Side-chain edits in a minibinder against a ketosteroid isomerase-like protein

The target was a ketosteroid isomerase-like protein from Pseudonocardiaceae.

Target sequence: MSQPASPREVAESLSKRFRNRSWAELSELYDENAVVEHPFALPQPMRTEGRAALHERFLSAPTRPFEMSWSAEVIYQTDDPEVVIMQYDSTLTAKEGGKTVTGANLLVIRVRDGRIVHSVDFHNHAAFATLME

Starting binder sequence: SLLFKVLFEFAKKELGMPDETAKKKLKKIRKAYRISLKDIGKGKMTYKEFAKKMEKVIMEQLSGESKKQQKEFFRTFVDYLNTLNF

Predicted complex (target, then binder):
């Protein structure tokens, strides 16, 4: 009987699928009832409930007015064996005009049975929002 | 910017706002947006204060529109900002 993917392995898969722009394959890393929170979302905190809603958000990525790239990834194991923290930079480049903004990100990811059950995603939305000035 | 282009089109097409009026009101909203983002970066404004400030400025500039129209404009602003949340 194979073991479920560890929290670190799940975080690594998430990162890889984002980098490969595998938008249709991201939601399967999440539990059916997973919750993702964005405490620093502008203009107000945002919460997405359920794999189906997450799937729709991931599929919308090509329609956004910017391209994304990622760098400087570090994954921290915590004292809680279910929880890892992923730190990275993301760079957003406007499709029109080419303006570029880089911001730091930190995700607190809880994994059970090889799937993300809860994620608190801290993005530098204020920096990214300057792309729209 | 794409955000303010979208809001301008909304003001004209959905609210029936004359071009010069829309330009004037959006200039004020855009200025508040730019200043508020600068203040967040300097630690002078929290994210909650940003939300309150932007809602206040938008409602002030749209005070001549119905409550429903004010809410629709603010929702459009929020929806477009949400494209930055991934």
């Amino acid at each position: 009987m194979s073991q479920p993917a560890s929290p670190r392995e799940v975080a690594e898969s998430l990162s890889k699928r984002f980098r490969n722009r595998s938008w249709a394959e991201l939601s399967e890393l999440y539990d059916e009832n997973a919750v993702v929170e964005h405490p620093f979302a502008l203009p107000q905190p945002m919460r997405t409930e359920g794999r189906a809603a997450l799937h729709e958000r991931f599929l919308s990525a090509p329609t956004r007015p910017f391209e994304m790239s990622w760098s400087a990834e570090v994954i921290y194991q915590t004292d809680d064996p279910e929880v890892v923290i992923m730190q990275y930079d993301s760079t957003l480049t406007a499709k029109e005009g080419g303006k570029t903004v880089t911001g730091a990100n930190l995700l607190v990811i809880r994994v059970r049975d090889g799937r993300i059950v809860h994620s608190v995603d801290f993005h530098n939305h204020a920096a990214f929002a300057t792309l729209m000035e | 910017s794409l955000l303010f282009k979208v809001l301008f089109e909304f003001a004209k097409k959905e609210l029936g706002m004359p071009d010069e009026t829309a330009k004037k009101k959006l200039k004020k909203i855009r200025k508040a947006y730019r200043i508020s983002l600068k203040d967040i970066g300097k630690g002078k404004m929290t994210y909650k204060e940003f939300a309150k400030k932007m809602e206040k400025v938008i409602m002030e500039q749209l005070s001549g529109e119905s409550k429903k129209q004010q809410k629709e404009f603010f929702r459009t602003f929020v929806d477009y900002l949400n494209t930055l949340n991934f």

All structures and outcomes here were computed predictions, untested by experiment.

Swapping in Phe4Met was predicted to weaken binding relative to the parent, the best design so far. In helix 1, Phe4 had only grazed target Met132, and methionine found no stable contact. Binder Ser1 and Arg30 also lost interactions with the target's C-terminus, suggesting an indirect cost.

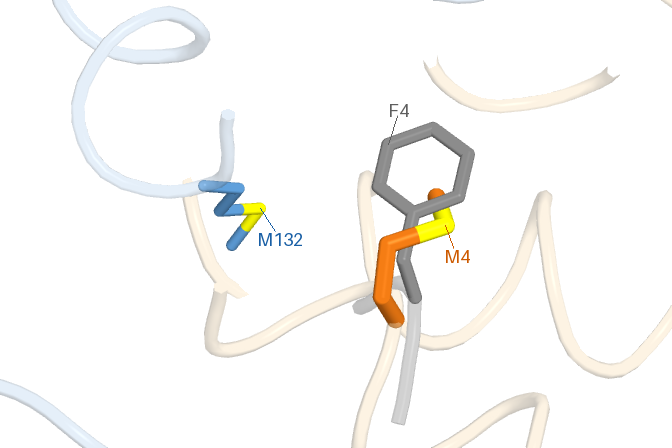
Phe4Met beside target Met132, with the old side chain gray, the new one orange and the target blue. Dashes in these pictures mark polar contacts in a single prediction; the text counts only contacts that most of the models share.

The Phe86Leu mutant showed essentially unchanged predicted binding. At the binder's C-terminus, leucine lay against target Arg64 and Met68 as phenylalanine had, so the ring seemed dispensable.

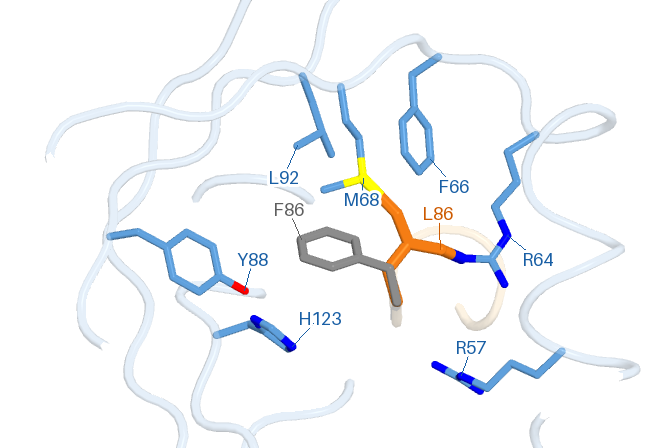
Phe86Leu near target Arg64 and Met68.

With Phe4Ile, predicted binding weakened. The parent's Phe4 brushed target Met132, but the mutant could not be placed reliably, so its contacts offered no explanation.

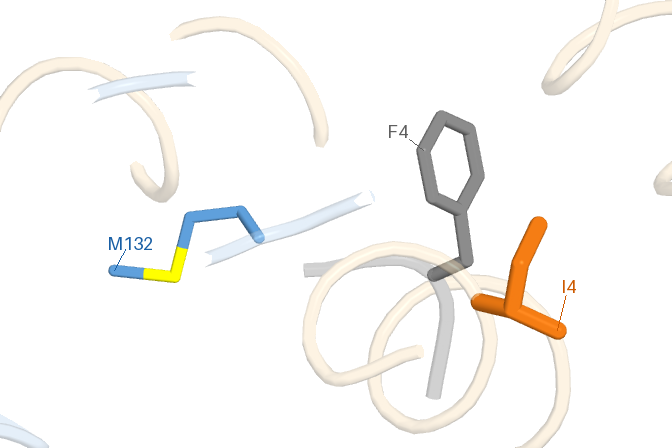
Phe4Ile beside target Met132.

Tyr47Gln left the design a far stronger predicted binder, and it became the parent. In helix 3, tyrosine had rested on target Phe40, Leu42 and Ala126. Glutamine still met Phe40 and Leu42 and added hydrogen bonds to the target backbone at Pro39, Phe40 and Ala41. Its amide, both donor and acceptor, probably suited this loop's exposed peptide groups.

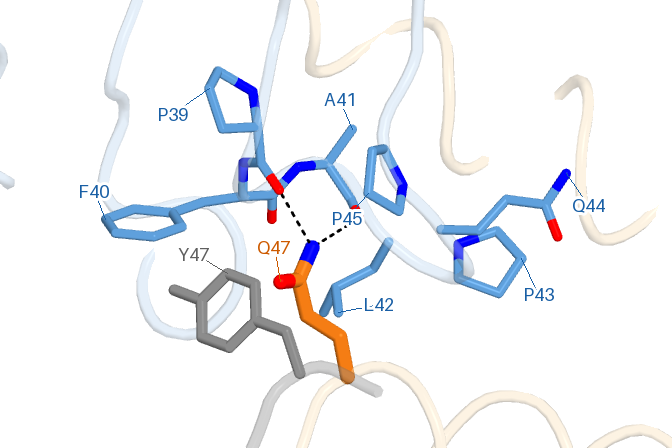
Tyr47Gln along the target loop from Pro39 to Pro45.

The Leu81Glu mutant was a far weaker predicted binder than the parent. Leucine in helix 4 had touched target Leu42, and glutamate reached both Leu42 and Pro43. Contact survived, but holding a carboxylate against nonpolar side chains probably carried a heavy desolvation cost.

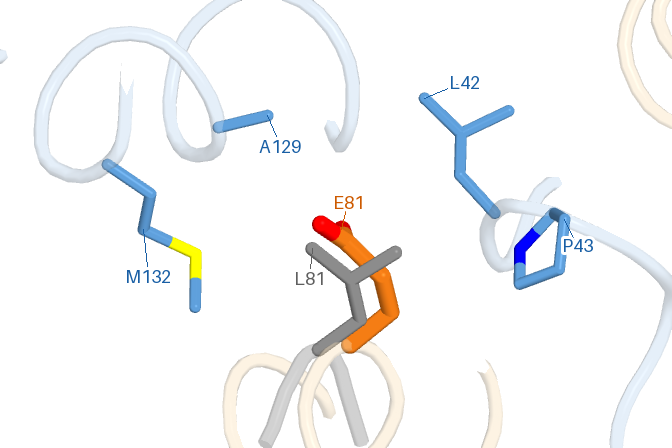
Leu81Glu near target Leu42 and Pro43.

Swapping in Leu84Tyr made modelled binding much weaker. This helix 4 leucine had nestled among target Phe66, Phe128, Ala129 and Met132, whereas tyrosine kept only Phe66 and Met132. The larger, flatter side chain apparently fitted the hydrophobic pocket poorly.

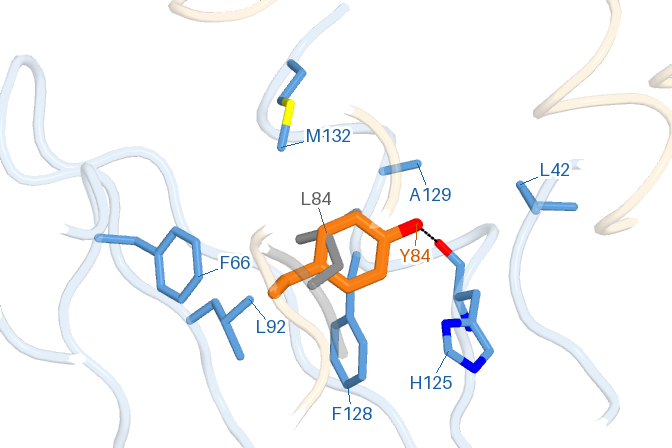
Leu84Tyr among target Phe66, Phe128, Ala129 and Met132.

The Gln47Gly mutant showed poorer predicted binding. Glycine lost the hydrogen bonds to the target loop and merely skimmed its Leu42 and Pro43. Glutamine thus seemed to contribute something beyond the removal of tyrosine's bulk.

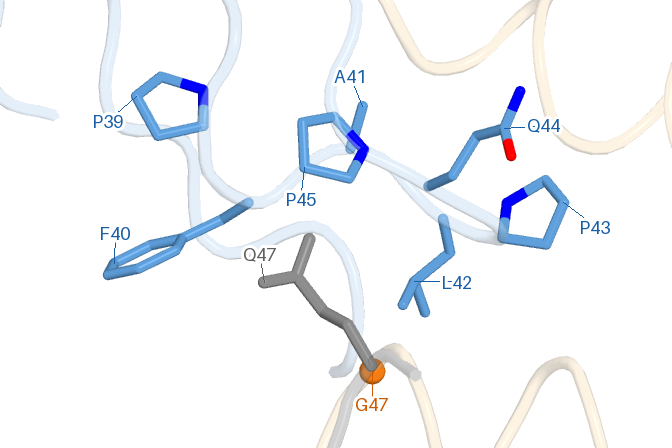
Gln47Gly beside target Pro39 through Pro45.

With Lys5Ser, computed binding held steady. Lysine in helix 1 had formed a salt bridge with target Glu96, while serine had no lasting partner. Salt bridges often yield little because water competes for both charges, which may have applied here.

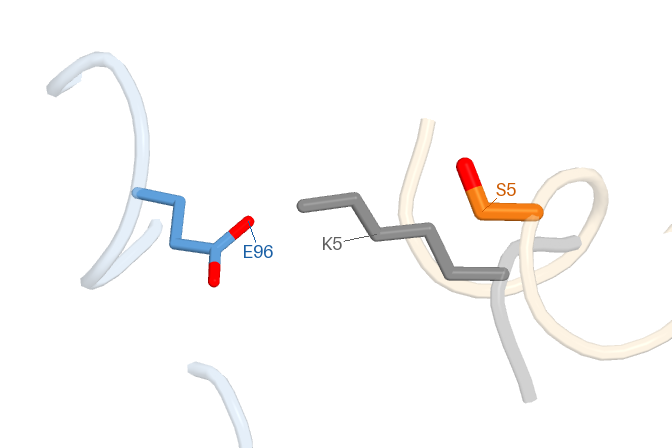
Lys5Ser opposite target Glu96.

Arg34Asn + Leu37Tyr + Phe50Met left the design a far weaker predicted binder. In helix 2, Asn34 nearly lost arginine's contact with target Glu133, while Tyr37 stayed on target Ala129 and Thr130 and gained a hydrogen bond to Glu133. Met50 in helix 3 still met target Leu42 and Pro43. Binder Tyr33 and Ile40 lost packing against the target's last helix, perhaps displaced, but no single edit could be blamed.

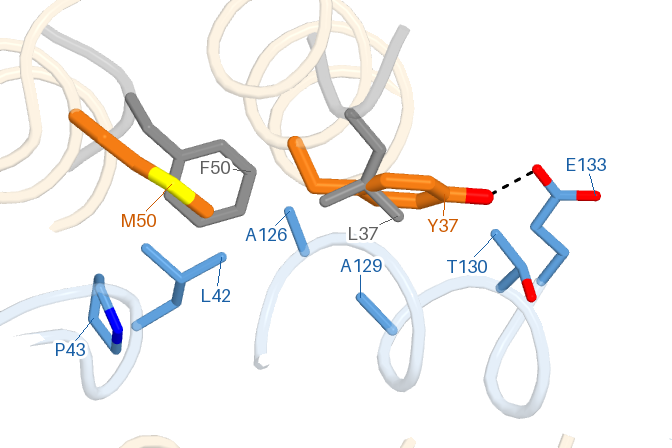
Leu37Tyr + Phe50Met near target Leu42, Pro43, Ala129, Thr130 and Glu133.

The Tyr80Thr + Thr83Ser + Phe86Ile mutant was about equal to the parent in predicted binding. In helix 4, Thr80 gave up tyrosine's contacts with target Pro65 and Met132, and Ser83 kept a backbone hydrogen bond to target Arg64 without the packing. Ile86 retained target Met68 but lost Leu92 and His123. These losses were apparently minor or offset by new contacts elsewhere.

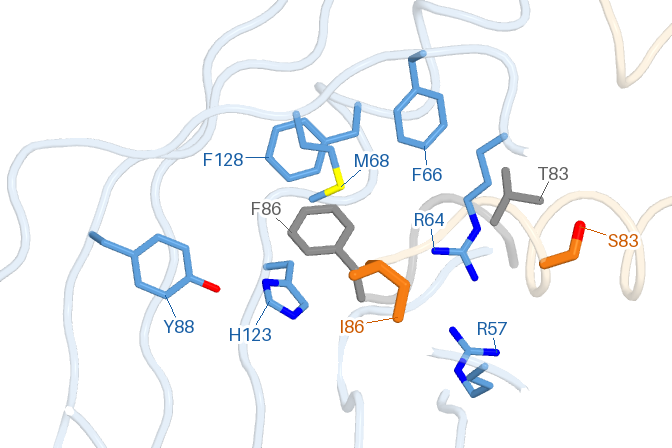
Thr83Ser + Phe86Ile near target Arg64, Met68 and His123.

Swapping in Arg34Ala left an equally good predicted binder. Alanine in helix 2 still touched target Glu133, suggesting that arginine's length and charge had added little.

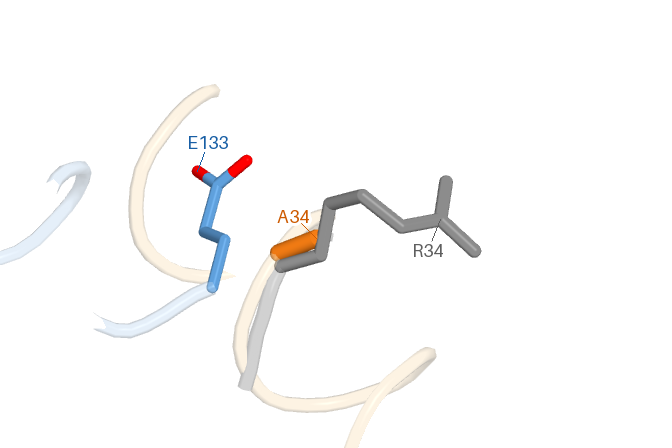
Arg34Ala beside target Glu133.

The Gly41Gln mutant showed better predicted binding and became the parent, with Gln47 retained. Glycine in helix 2 had made no persistent contact, whereas glutamine reached target Ala126 and Ala127. It probably helped by covering helical surface that these small side chains left accessible.

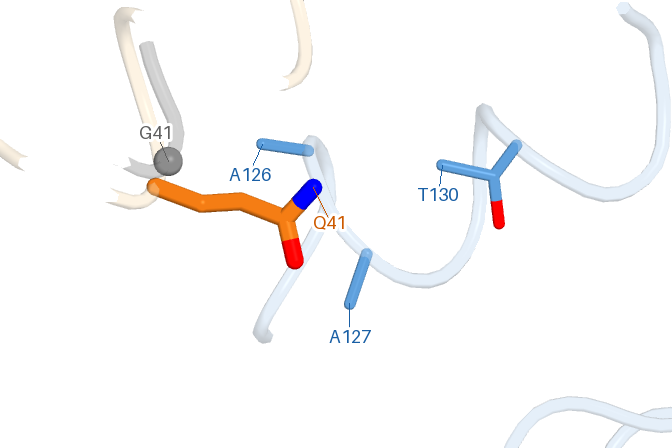
Gly41Gln near target Ala126, Ala127 and Thr130.

With Gln47Leu, predicted binding weakened sharply. Leucine kept contact with target Phe40 but lost Pro45 and the hydrogen bonds to the backbone of Pro39 and Ala41. Since leucine is close to glutamine in size, the missing amide was the likely cause.

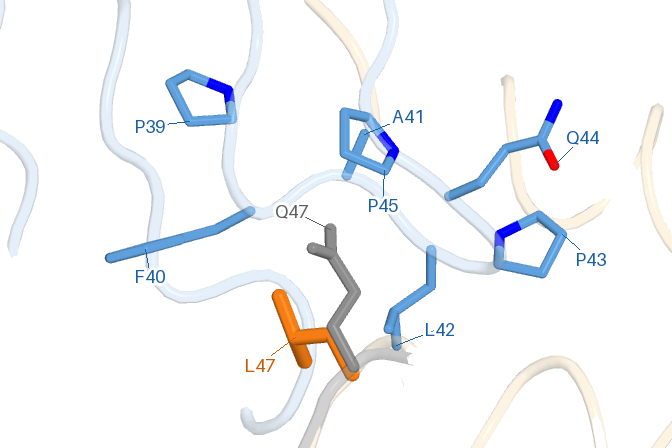
Gln47Leu near target Pro39, Phe40, Ala41 and Pro45.

Phe4Met + Ala51Gly + Phe86Ile left the design a weaker predicted binder. Met4 lost the ring's contact with target Glu133, and Gly51 in helix 3 scarcely reached target Pro43, where alanine had rested. Ile86 kept target Phe66 and Met68 but lost Leu92, His123 and Phe128. Phe4Met had been unfavorable alone, making it a plausible contributor, although that was in an earlier parent.

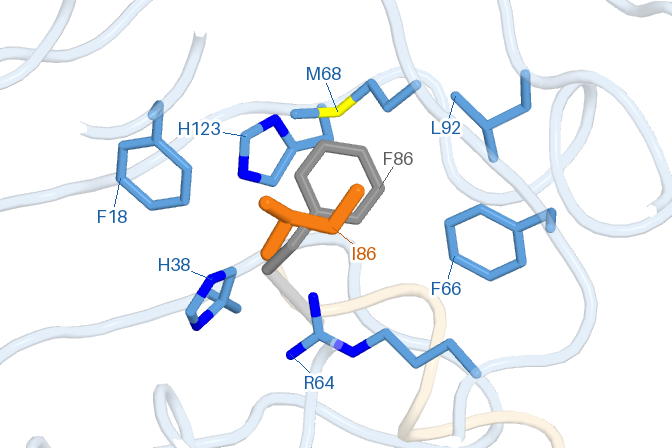
Phe86Ile among target Phe66, Met68, Leu92 and His123.

The Leu84Glu mutant was far weaker than the parent in modelled binding. Glutamate formed a hydrogen bond to target His125 and still touched Phe128, but lost leucine's contacts with Phe66, Ala129 and Met132. The new bond presumably could not repay the lost packing and the cost of a charge in nonpolar surroundings.

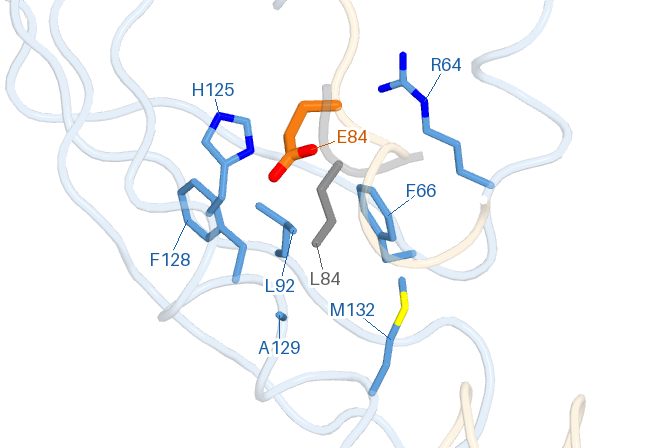
Leu84Glu among target Phe66, His125, Phe128 and Met132.

Swapping in Ile40Leu + Asn82Gln + Asn85Ala gave a stronger predicted binder, which became the parent. Leu40 in helix 2 preserved contacts with target Leu42 and Ala126. Gln82 in helix 4 settled against target Met46, which the shorter asparagine had hardly reached. In the binder's tail, Ala85 stayed on target His38 and Met46 and traded a hydrogen bond to target His125 for a backbone one to Arg57. Closer packing may have helped, but the gain could not be assigned to any one edit.

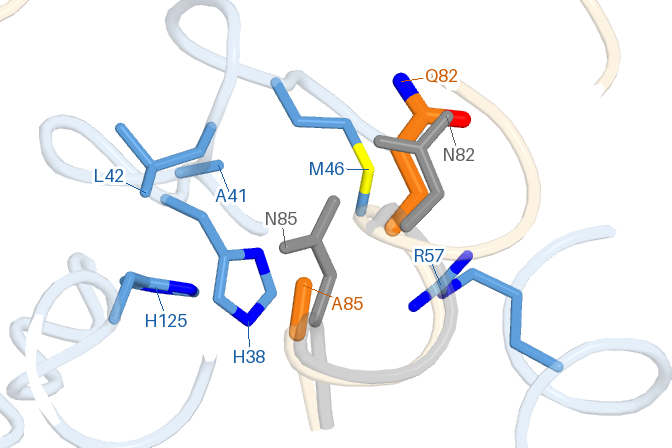
Asn82Gln + Asn85Ala near target His38, Met46, Arg57 and His125.

The Leu84Trp mutant showed much poorer predicted binding. Tryptophan kept target Phe66 and Phe128 and reached Leu92, but lost Ala129 and Met132. Together with the tyrosine and glutamate results, this suggested a pocket that selected for shape as well as hydrophobicity.

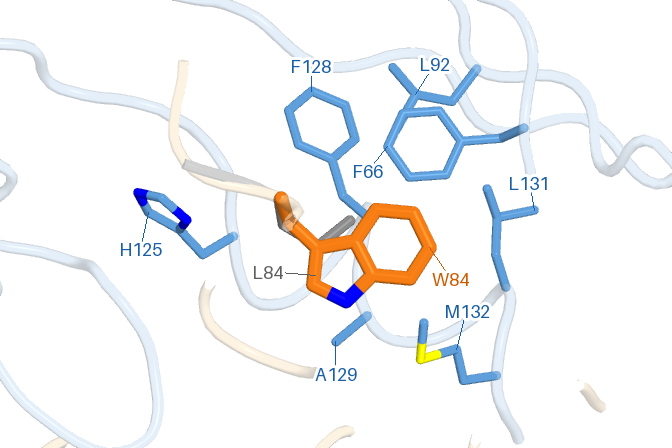
Leu84Trp among target Phe66, Leu92, Phe128, Ala129 and Met132.

With Ala51Gly + Lys56Ala + Phe86Ile, predicted binding held steady. Gly51 again drew back from target Pro43, and position 56 in helix 3 had no stable target contact before or after. Ile86 exchanged target Phe66 for Phe18 and Arg64, kept Met68, and retained the backbone hydrogen bond to target His123 but not His38. The result added to the suspicion that Phe4Met had caused the loss in the similar earlier combination.

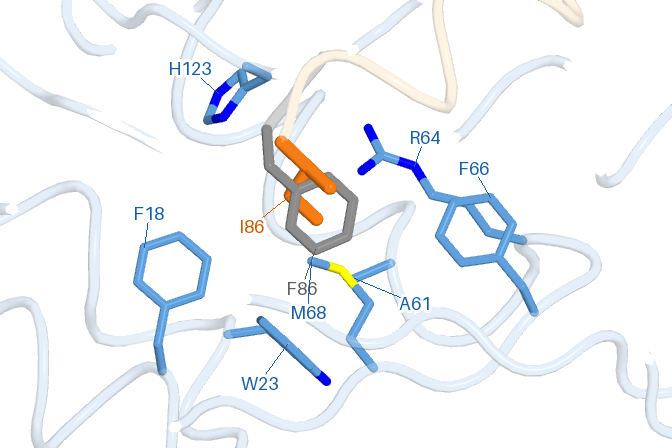
Phe86Ile near target Phe18, Arg64, Met68 and His123.

Phe86Ile alone left the design an equally good predicted binder. Isoleucine kept target Phe66 and Met68 and the backbone hydrogen bond to His123, added Phe18 and Arg64, and lost the bond to His38. This patch seemed to accept hydrophobic side chains of several shapes.

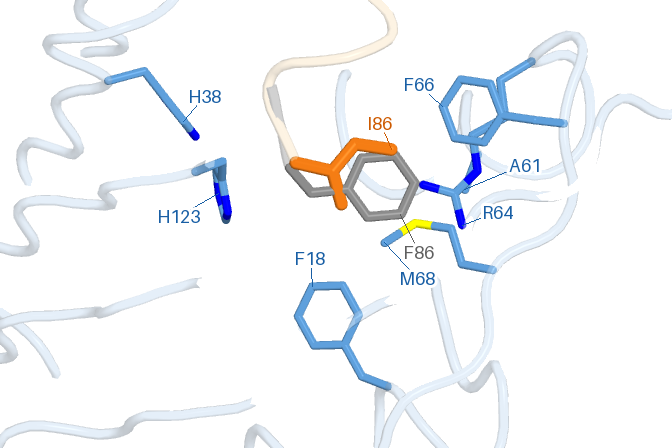
Phe86Ile among target Phe18, His38, Arg64, Phe66, Met68 and His123.

The best design carried Ile40Leu + Gly41Gln + Tyr47Gln + Asn82Gln + Asn85Ala. It was predicted to bind far better than the starting binder, with a confidently modelled interface.

Final binder sequence: SLLFKVLFEFAKKELGMPDETAKKKLKKIRKAYRISLKDLQKGKMTQKEFAKKMEKVIMEQLSGESKKQQKEFFRTFVDYLQTLAF

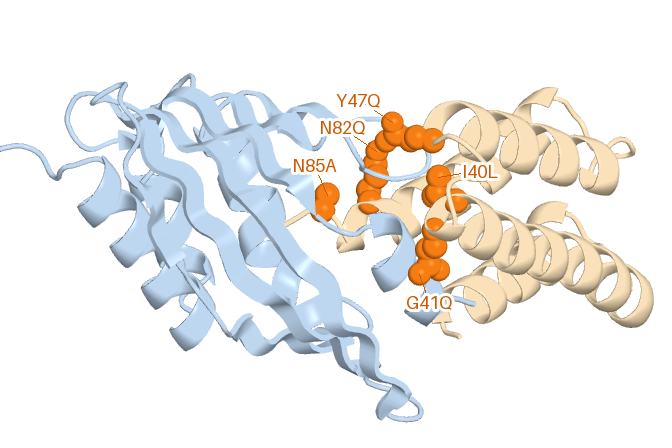
The final complex, with the target pale blue, the binder pale orange and the side chains that differ from the start as orange spheres.

Overall, the predictions favored a binder anchored by Gln47, Leu81 and Leu84. Position 47 called for an amide able to hydrogen bond to the target backbone around Pro39 and Ala41. Position 81 suited a nonpolar side chain against target Leu42 and Pro43, and position 84 a compact aliphatic one among target Phe66, Phe128, Ala129 and Met132. Around this core, the predictions favored keeping binder Phe4, placing Gln41 against target Ala126, and adopting binder Leu40, Gln82 and Ala85 as a set.

Binder positions 5, 34 and 86 tolerated the single edits tried, although only hydrophobic residues were sampled at 86. The predictions argued against negative charge at 81 or 84, large aromatic rings at 84, tyrosine, leucine or glycine at 47, methionine or isoleucine at 4, and the combination Arg34Asn + Leu37Tyr + Phe50Met.